Scientist: The target is a 2Fe-2S ferredoxin from Bacteroidota: MRELHDTCPWVIMICEGSKCSRLQKDLRRTFKSELKERGLKREVELVEMECTSRCKQGPVIAIQPANLWLGEVRETNVPQIIDEMFREEPA

The starting nanobody, numbered sequentially along its chain, is: QVQLVESGGGLVQPRGSLRLSCAASGFTGSFFAMSWYRQAPGKEREMVSTIIFIRDRTNYSDSVKGRFTISRDNAKNTVYLHMNSLKPEDTAVYYCNARILFQNPWGQGTQVTVSS

A model of the two together, with the target as the first chain:
Amino acid sequence: MRELHDTCPWVIMICEGSKCSRLQKDLRRTFKSELKERGLKREVELVEMECTSRCKQGPVIAIQPANLWLGEVRETNVPQIIDEMFREEPA
Amino acid sequence: QVQLVESGGGLVQPRGSLRLSCAASGFTGSFFAMSWYRQAPGKEREMVSTIIFIRDRTNYSDSVKGRFTISRDNAKNTVYLHMNSLKPEDTAVYYCNARILFQNPWGQGTQVTVSS
């Protein structure tokens, strides 16, 4: 096996459940657009993850390496999430 | 529930050195950032140093550049402030602050006194 080196420091895992597929695709598209607009495409890798049995709390994402799990995530939350991930000044 | 505990404060002579520690518990992942702040009597709380955990990017206020170093221990969820060439104006309560997305927990503070 071989270590890969061309990797992002952040990974956002977006839950892909069969009943939530439209919402998850819309959410993924919004994350991708916001990251592009901010010049952050090399800082965050977006990945799809299989259903985690949290569909009632969906849409679900996980932010790594923070090990943060968020439910009920909407497209309107995306700018704030990215702002907090990359904010260099304390609140 | 995340808790931050500072330690390592004390009384030190001018041009002395001190190491502060900030230990975090109740969190299993990586923080986005951790910072040291200080507040002297009658003054506003001010940022001293910040470390952004991804790629260990560090920032310092102008008043401490070249004298203070922030670092972390990945194995212990602990952040350090190495203070060298201490001056009486560094006398303050030093606070640790962490950023976990929308949460910004604070420690209780540790007193640093630099006497002449």

Colleague: All structures and binding outcomes here are computer predictions, not measurements.

Scientist: What does Arg99Lys in the binder's CDR3 do?

Colleague: It underperforms the starting design badly in silico. Arg99 hydrogen-bonds to the backbone of target Glu84 and Arg87, and lies against Arg87 despite their like charges. With lysine, no reliable complex is predicted. The charge is preserved, so what matters is probably arginine's reach and its flat guanidinium group, which can donate hydrogen bonds in several directions.

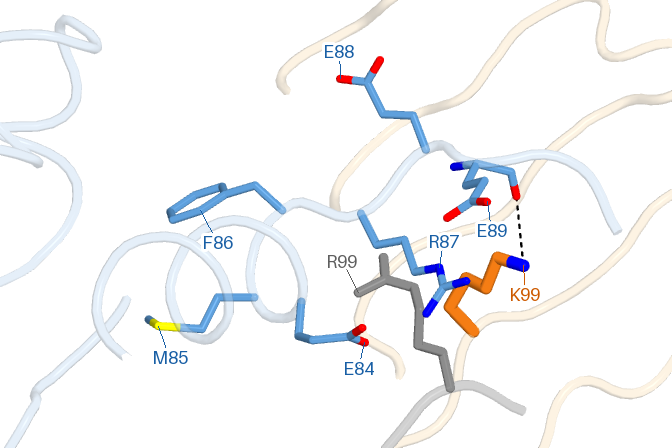
Arg99Lys near target Glu84 and Arg87, with the old side chain gray, the new one orange and target residues blue. Throughout, dashed lines are the polar contacts of just the one model drawn; a bond that most other predictions lack is treated as absent in the text.

Scientist: What about Ser30Thr, Phe53Leu and Ile100Glu together, one in each CDR?

Colleague: This variant outperforms the start in silico and becomes the parent. Thr30 keeps serine's backbone hydrogen bond and packing with target Pro65, and adds contact with Trp10. Leu53 grazes that tryptophan, whereas Phe53 had no steady partner. Glu100 rests on target Leu68 as isoleucine did, and binder Arg55 gains contact with target Phe86. Fuller packing may explain the gain, but no single mutation can take the credit.

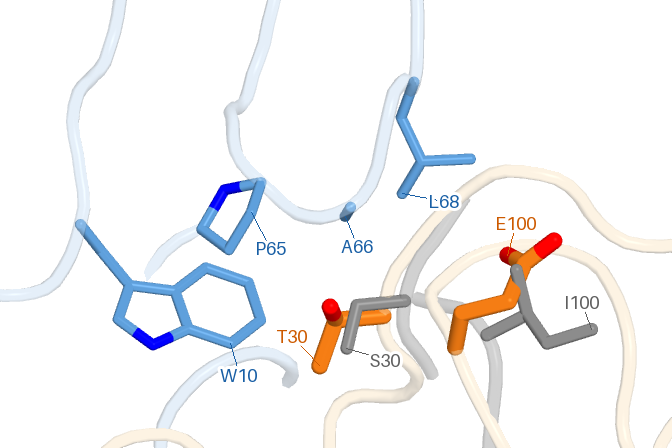
Ser30Thr and Ile100Glu with target Trp10, Pro65, Ala66 and Leu68.

Scientist: And Phe31Val in CDR1?

Colleague: It falls far below the parent in silico. Phe31 only brushes target Trp10, yet the valine variant has no dependable placement. The contacts don't explain this, though the ring might support the loop's shape.

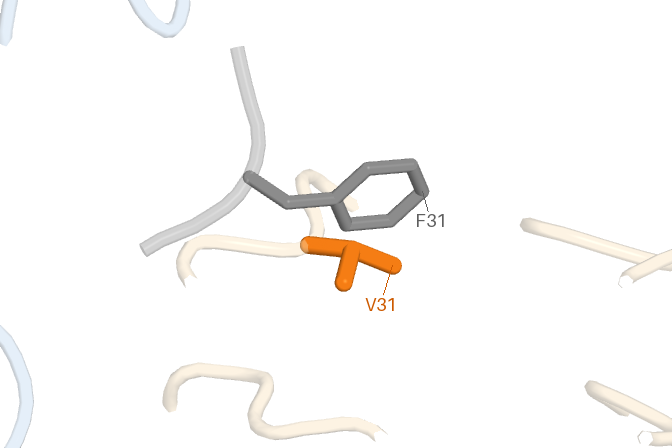
Phe31Val, with no target residue close enough to be drawn.

Scientist: How does Ile54Pro in CDR2 fare?

Colleague: It underperforms by a wide margin. Ile54 sits against target Trp10, Met85 and Phe86, a hydrophobic patch, and with proline the predicted complex becomes uncertain. Proline has less reach and restricts the backbone, either of which could spoil the fit.

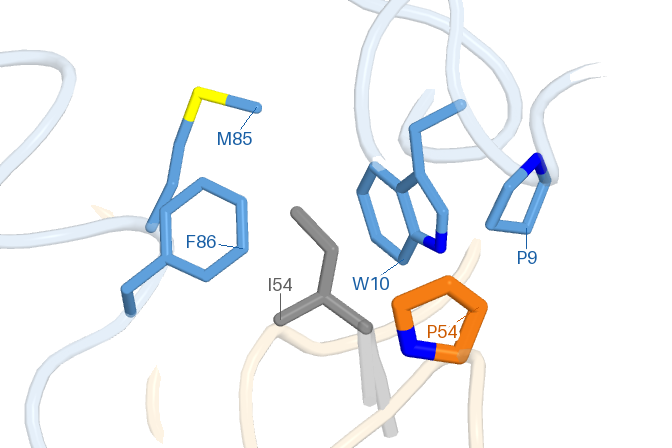
Ile54Pro overlaid on the parent's pose, beside target Trp10, Met85 and Phe86.

Scientist: What happens with Leu101Phe in CDR3?

Colleague: Predicted performance drops steeply. Leu101 nestles against target Leu70 and Glu84, while phenylalanine yields no convincing binding mode. Both are hydrophobic, which suggests that this spot suits leucine's smaller, branched shape better than a rigid ring.

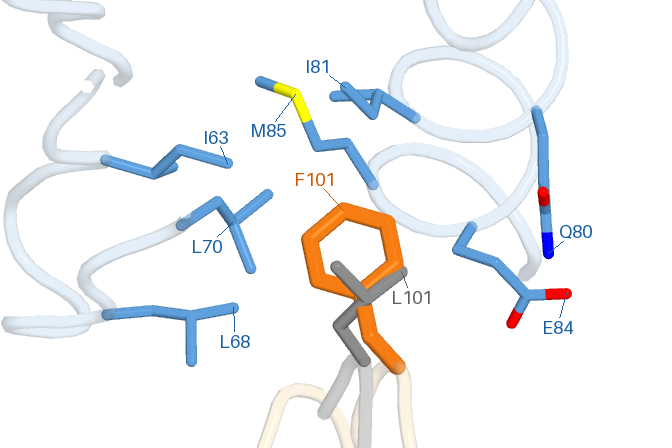
Leu101Phe among target Leu68, Leu70, Ile81 and Glu84.

Scientist: And Phe32Ile in CDR1?

Colleague: That variant underperforms severely in silico. Phe32 spans target Trp10 and Leu68 on the strands and Glu84 and Met85 on a helix. With isoleucine, the binder cannot be placed reliably. A shorter, branched side chain probably cannot bridge those surfaces as the broad ring does.

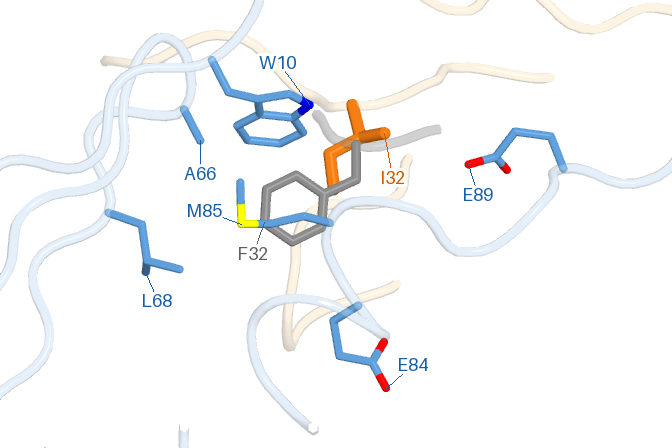
Phe32Ile with target Trp10, Leu68, Glu84 and Met85.

Scientist: Suppose Phe32Trp, Ile54Leu and Arg99Val are combined across the CDRs?

Colleague: The combination greatly underperforms, with no trustworthy predicted complex. It alters two side chains that cover target Trp10 and Met85, and removes the arginine that in this parent bonds to the target backbone and forms salt bridges with Glu84 and Glu89. Valine cannot replace that chemistry, but each mutation's share of the loss is unknown.

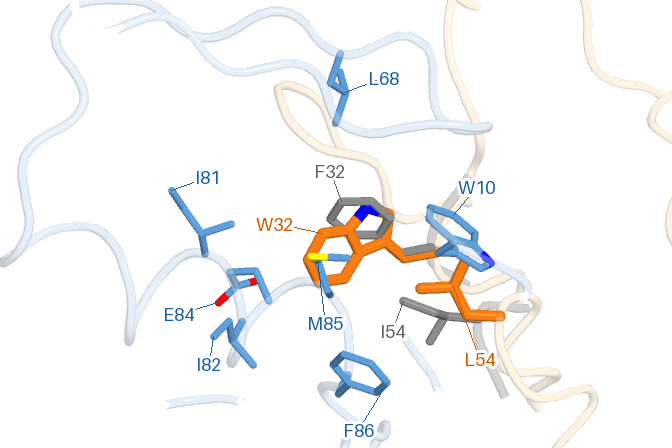
Phe32Trp and Ile54Leu overlaid on the parent's pose, near target Trp10, Met85 and Phe86.

Scientist: What does Thr30Tyr do in CDR1?

Colleague: In silico, it does much worse than the parent. Tyrosine still touches target Pro65 but loses Trp10, and its backbone hydrogen bond moves to Ala66. Binder Thr28, Ile54 and Glu100 lose contacts with target Asn67, Met85 and Leu68, respectively, although binder Leu101 and Phe102 pick up Leu68. The ring may be too bulky where serine and threonine fit.

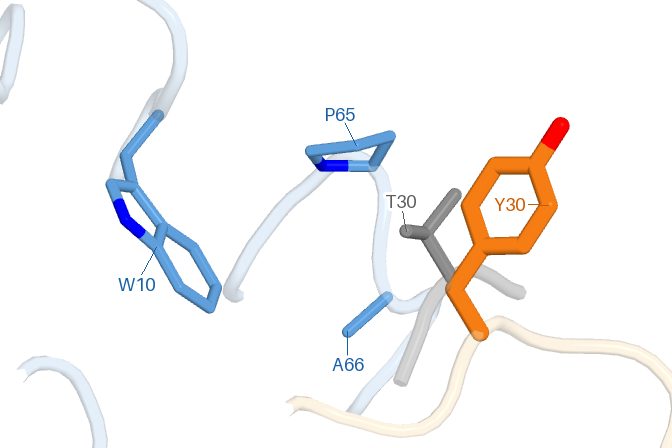
Thr30Tyr beside target Trp10, Pro65 and Ala66.

Scientist: And next door, Phe31Tyr?

Colleague: It underperforms heavily. Just a hydroxyl is added to a ring that hardly meets target Trp10, yet no clear binding mode is predicted. Again the contacts offer no explanation. Taken with valine, this suggests a structural role for phenylalanine within the binder.

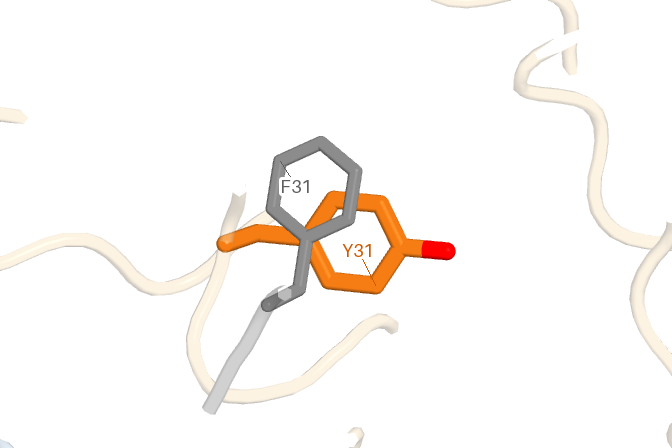
Phe31Tyr, with no target residue within drawing range.

Scientist: How about Phe32Gln?

Colleague: The variant lands far behind the parent in silico. The ring's packing against target Trp10, Leu68, Glu84 and Met85 gives way to an uncertain complex. A polar amide seems poorly suited to this largely greasy surface, and isoleucine's result suggests that shape matters too.

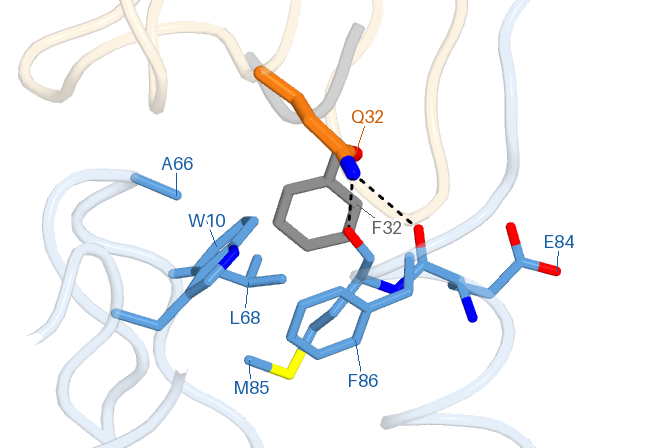
Phe32Gln near target Trp10, Leu68, Glu84 and Met85.

Scientist: What of Gly29Tyr and Phe32Ile in CDR1, with Ile54Leu in CDR2?

Colleague: Together they underperform sharply, with no reliable placement predicted. Gly29 skims target Pro65, Ala66 and Asn67, while the other two positions cover Trp10 and Met85. Phe32Ile is damaging alone and could account for the result, so little can be inferred about its companions.

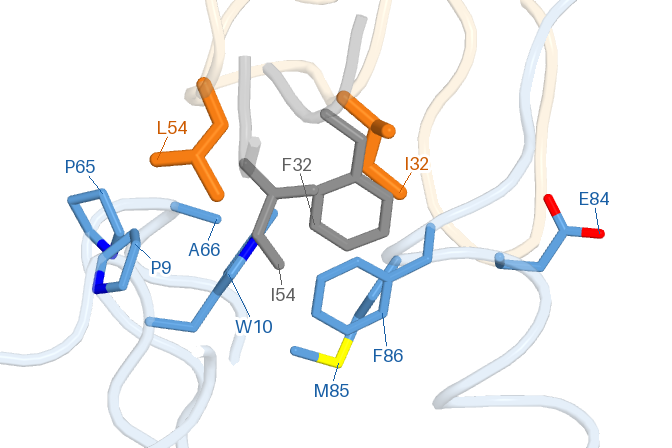
Ile54Leu and Phe32Ile with target Trp10, Met85 and Phe86.

Scientist: What does Ile52Arg do in CDR2?

Colleague: It outperforms the parent in silico and is carried forward. Isoleucine simply rests against target Glu88, whereas arginine forms salt bridges with Glu88 and Glu89 and hydrogen-bonds to the backbone of Arg87. A long, positive side chain appears to suit this acidic tail. CDR1 also adjusts: binder Thr30 moves its backbone bond from target Pro65 to Ala66 and leaves Trp10, binder Phe32 gains Ala66, and binder Thr28 loses its bond to target Asn67.

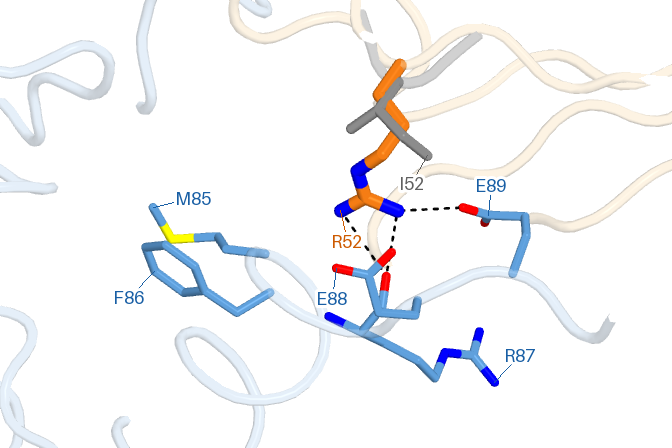
Ile52Arg near target Arg87, Glu88 and Glu89, with the earlier binder overlaid on the variant's pose.

Scientist: And Arg99Gln in CDR3?

Colleague: A large predicted loss follows, and the binder's position becomes uncertain. Glutamine can donate hydrogen bonds, but it is shorter and cannot form arginine's salt bridges with target Glu84 and Glu89. Given lysine's result, neither polarity nor charge alone seems sufficient.

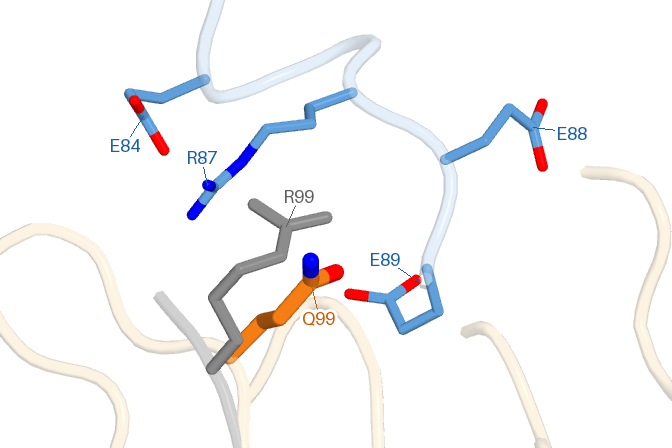
Arg99Gln overlaid on the parent's pose, beside target Glu84, Arg87 and Glu89.

Scientist: How does Ile54Tyr in CDR2 fare?

Colleague: It outperforms by a wide margin in silico, giving a new parent. Before the mutation, Ile54 touches target Pro9, Trp10 and Pro65. Tyrosine keeps the first two, reaches Phe86 and Glu43, and hydrogen-bonds to Glu43. Its ring plausibly covers the hydrophobic patch while its hydroxyl meets the acidic rim. Meanwhile, binder Arg52 gains a bond to the backbone of target Phe86, and binder Arg57 loses its salt bridge with target Glu88.

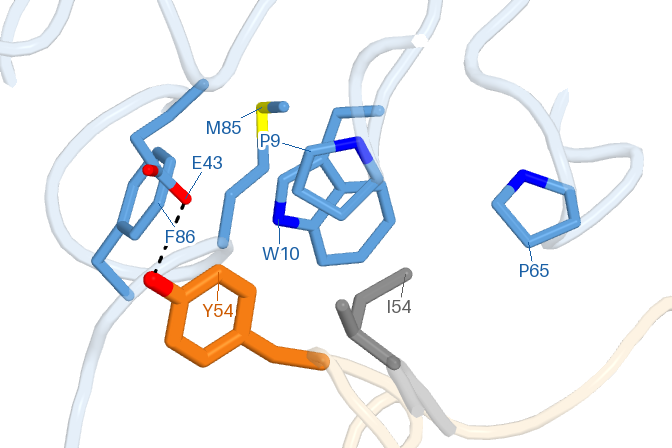
Ile54Tyr among target Pro9, Trp10, Glu43 and Phe86.

Scientist: What about Ser35Pro, Leu53Asp and Arg99Lys, one per CDR?

Colleague: They underperform badly, leaving no credible predicted complex. Ser35 only grazes target Glu89, but Leu53 now lies against target Trp10, Pro65 and Ala66, an unpromising place for a charge. Losing arginine's network with target Glu84, Arg87 and Glu89 may be enough, since Arg99Lys alone is so costly in the starting design.

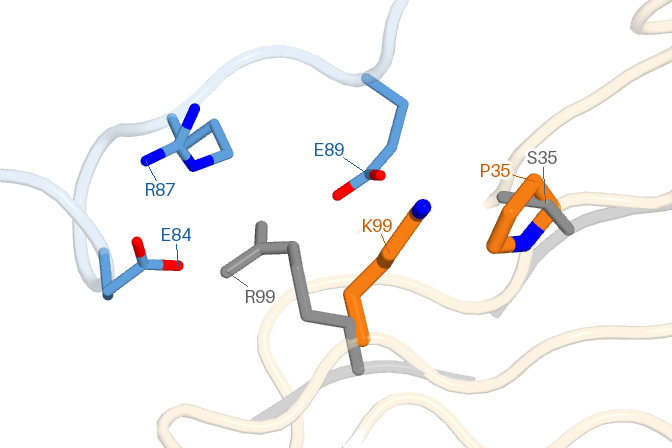
Arg99Lys and Ser35Pro overlaid on the parent's pose, near target Glu84, Arg87 and Glu89.

Scientist: And Leu101Glu in CDR3?

Colleague: This one trails far behind the parent in silico. Leucine's packing with target Leu70, Ile81 and Glu84 is replaced by hydrogen bonds to Asn77 and Gln80, and the binder shifts. New contacts form, but binder Phe32 leaves target Trp10 and binder Thr30 leaves target Ala66. A carboxylate is probably unwelcome on a hydrophobic patch beside another glutamate.

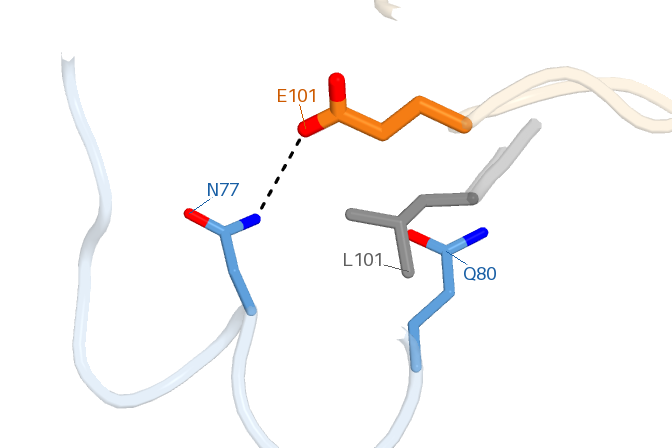
Leu101Glu near target Asn77 and Gln80, with the earlier binder overlaid on the variant's pose.

Scientist: What if Leu101Glu comes with Thr28Gln and Gly29Leu in CDR1?

Colleague: The variant greatly underperforms, and its predicted placement is unreliable. Thr28 and Gly29 make only glancing contact around target Asn67. Losing leucine from target Leu70 and Ile81 could explain the result, and the CDR1 mutations do not rescue it.

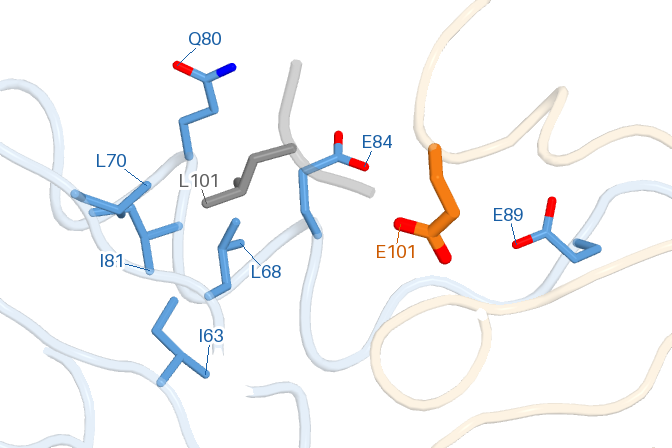
Leu101Glu overlaid on the parent's pose, with target Leu70, Ile81 and Glu84.

Scientist: How about Phe32Val in CDR1, with Leu53Pro and Tyr54Arg in CDR2?

Colleague: Performance falls drastically in silico, with no clear binding mode. All three original side chains touch target Trp10. The variant removes both aromatic rings, including the tyrosine bonded to target Glu43, and constrains CDR2 with proline. That likely dismantles the packing around the tryptophan, though the effects cannot be separated.

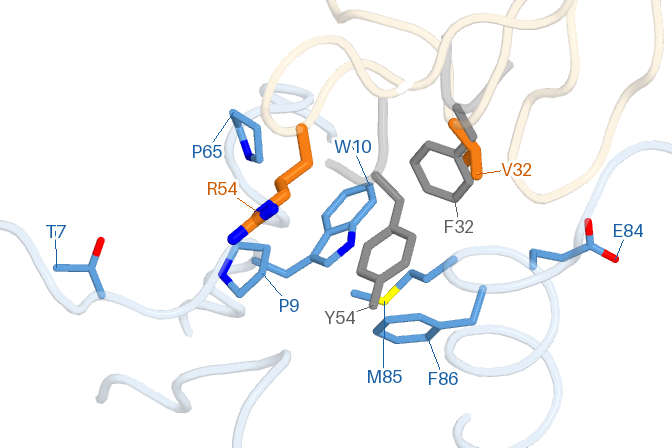
Tyr54Arg and Phe32Val near target Pro9, Trp10, Met85 and Phe86.

Scientist: What does the reversal Arg52Ile do?

Colleague: It underperforms the parent by a large margin in silico. Isoleucine still leans on target Glu88 but cannot make arginine's hydrogen bonds to the backbone of Phe86 and Arg87. Binder Arg57 regains its salt bridge with Glu88, and binder Met47 and Thr50 meet target Pro90, without making up the loss. In this parent, Arg52's value seems to lie largely in those backbone bonds.

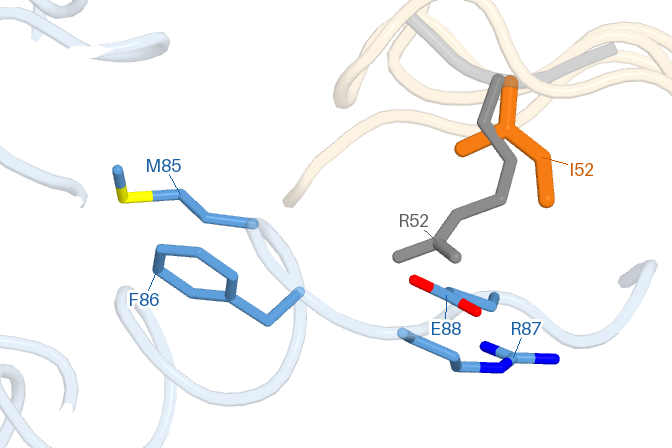
Arg52Ile beside target Phe86, Arg87 and Glu88.

Scientist: Which design is best overall?

Colleague: The one carrying Ser30Thr, Ile52Arg, Phe53Leu, Ile54Tyr and Ile100Glu. It far outperforms the start in silico, and its interface is predicted with confidence.

Its sequence is: QVQLVESGGGLVQPRGSLRLSCAASGFTGTFFAMSWYRQAPGKEREMVSTIRLYRDRTNYSDSVKGRFTISRDNAKNTVYLHMNSLKPEDTAVYYCNARELFQNPWGQGTQVTVSS

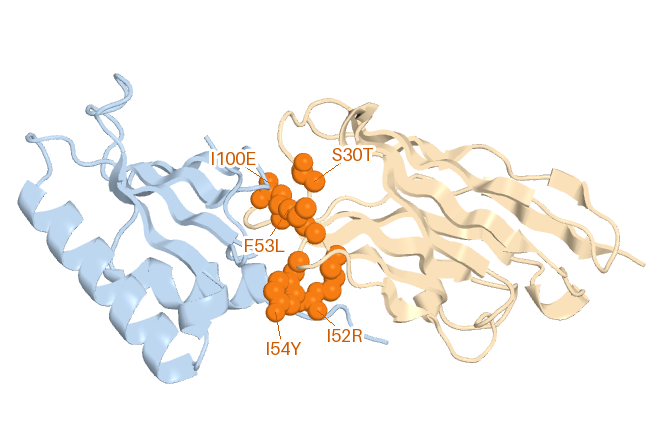
The whole final complex, with the target pale blue, the binder pale orange and side chains that differ from the start as orange spheres.

Scientist: So what does this target want from a binder?

Colleague: The predictions favor hydrophobic cover around target Trp10. On the binder, that means phenylalanine at 32 to bridge strands and helix, and tyrosine at 54 to combine packing with a hydrogen bond to target Glu43. Binder Leu53 adds to that cover, and Arg55 pairs with the same glutamate, though neither is varied alone. Leucine at 101 suits target Leu70 and Ile81.

Along the target's acidic stretch from Glu84 to Glu89, they favor binder arginines at 52 and 99, which offer hydrogen bonds to the backbone as well as positive charge.

They also favor a small residue at binder position 30 and keeping Phe31, despite its slight contact. They disfavor lysine or glutamine at 99, isoleucine at 52, proline at 54, smaller or polar replacements at 32, and an aromatic ring or negative charge at 101.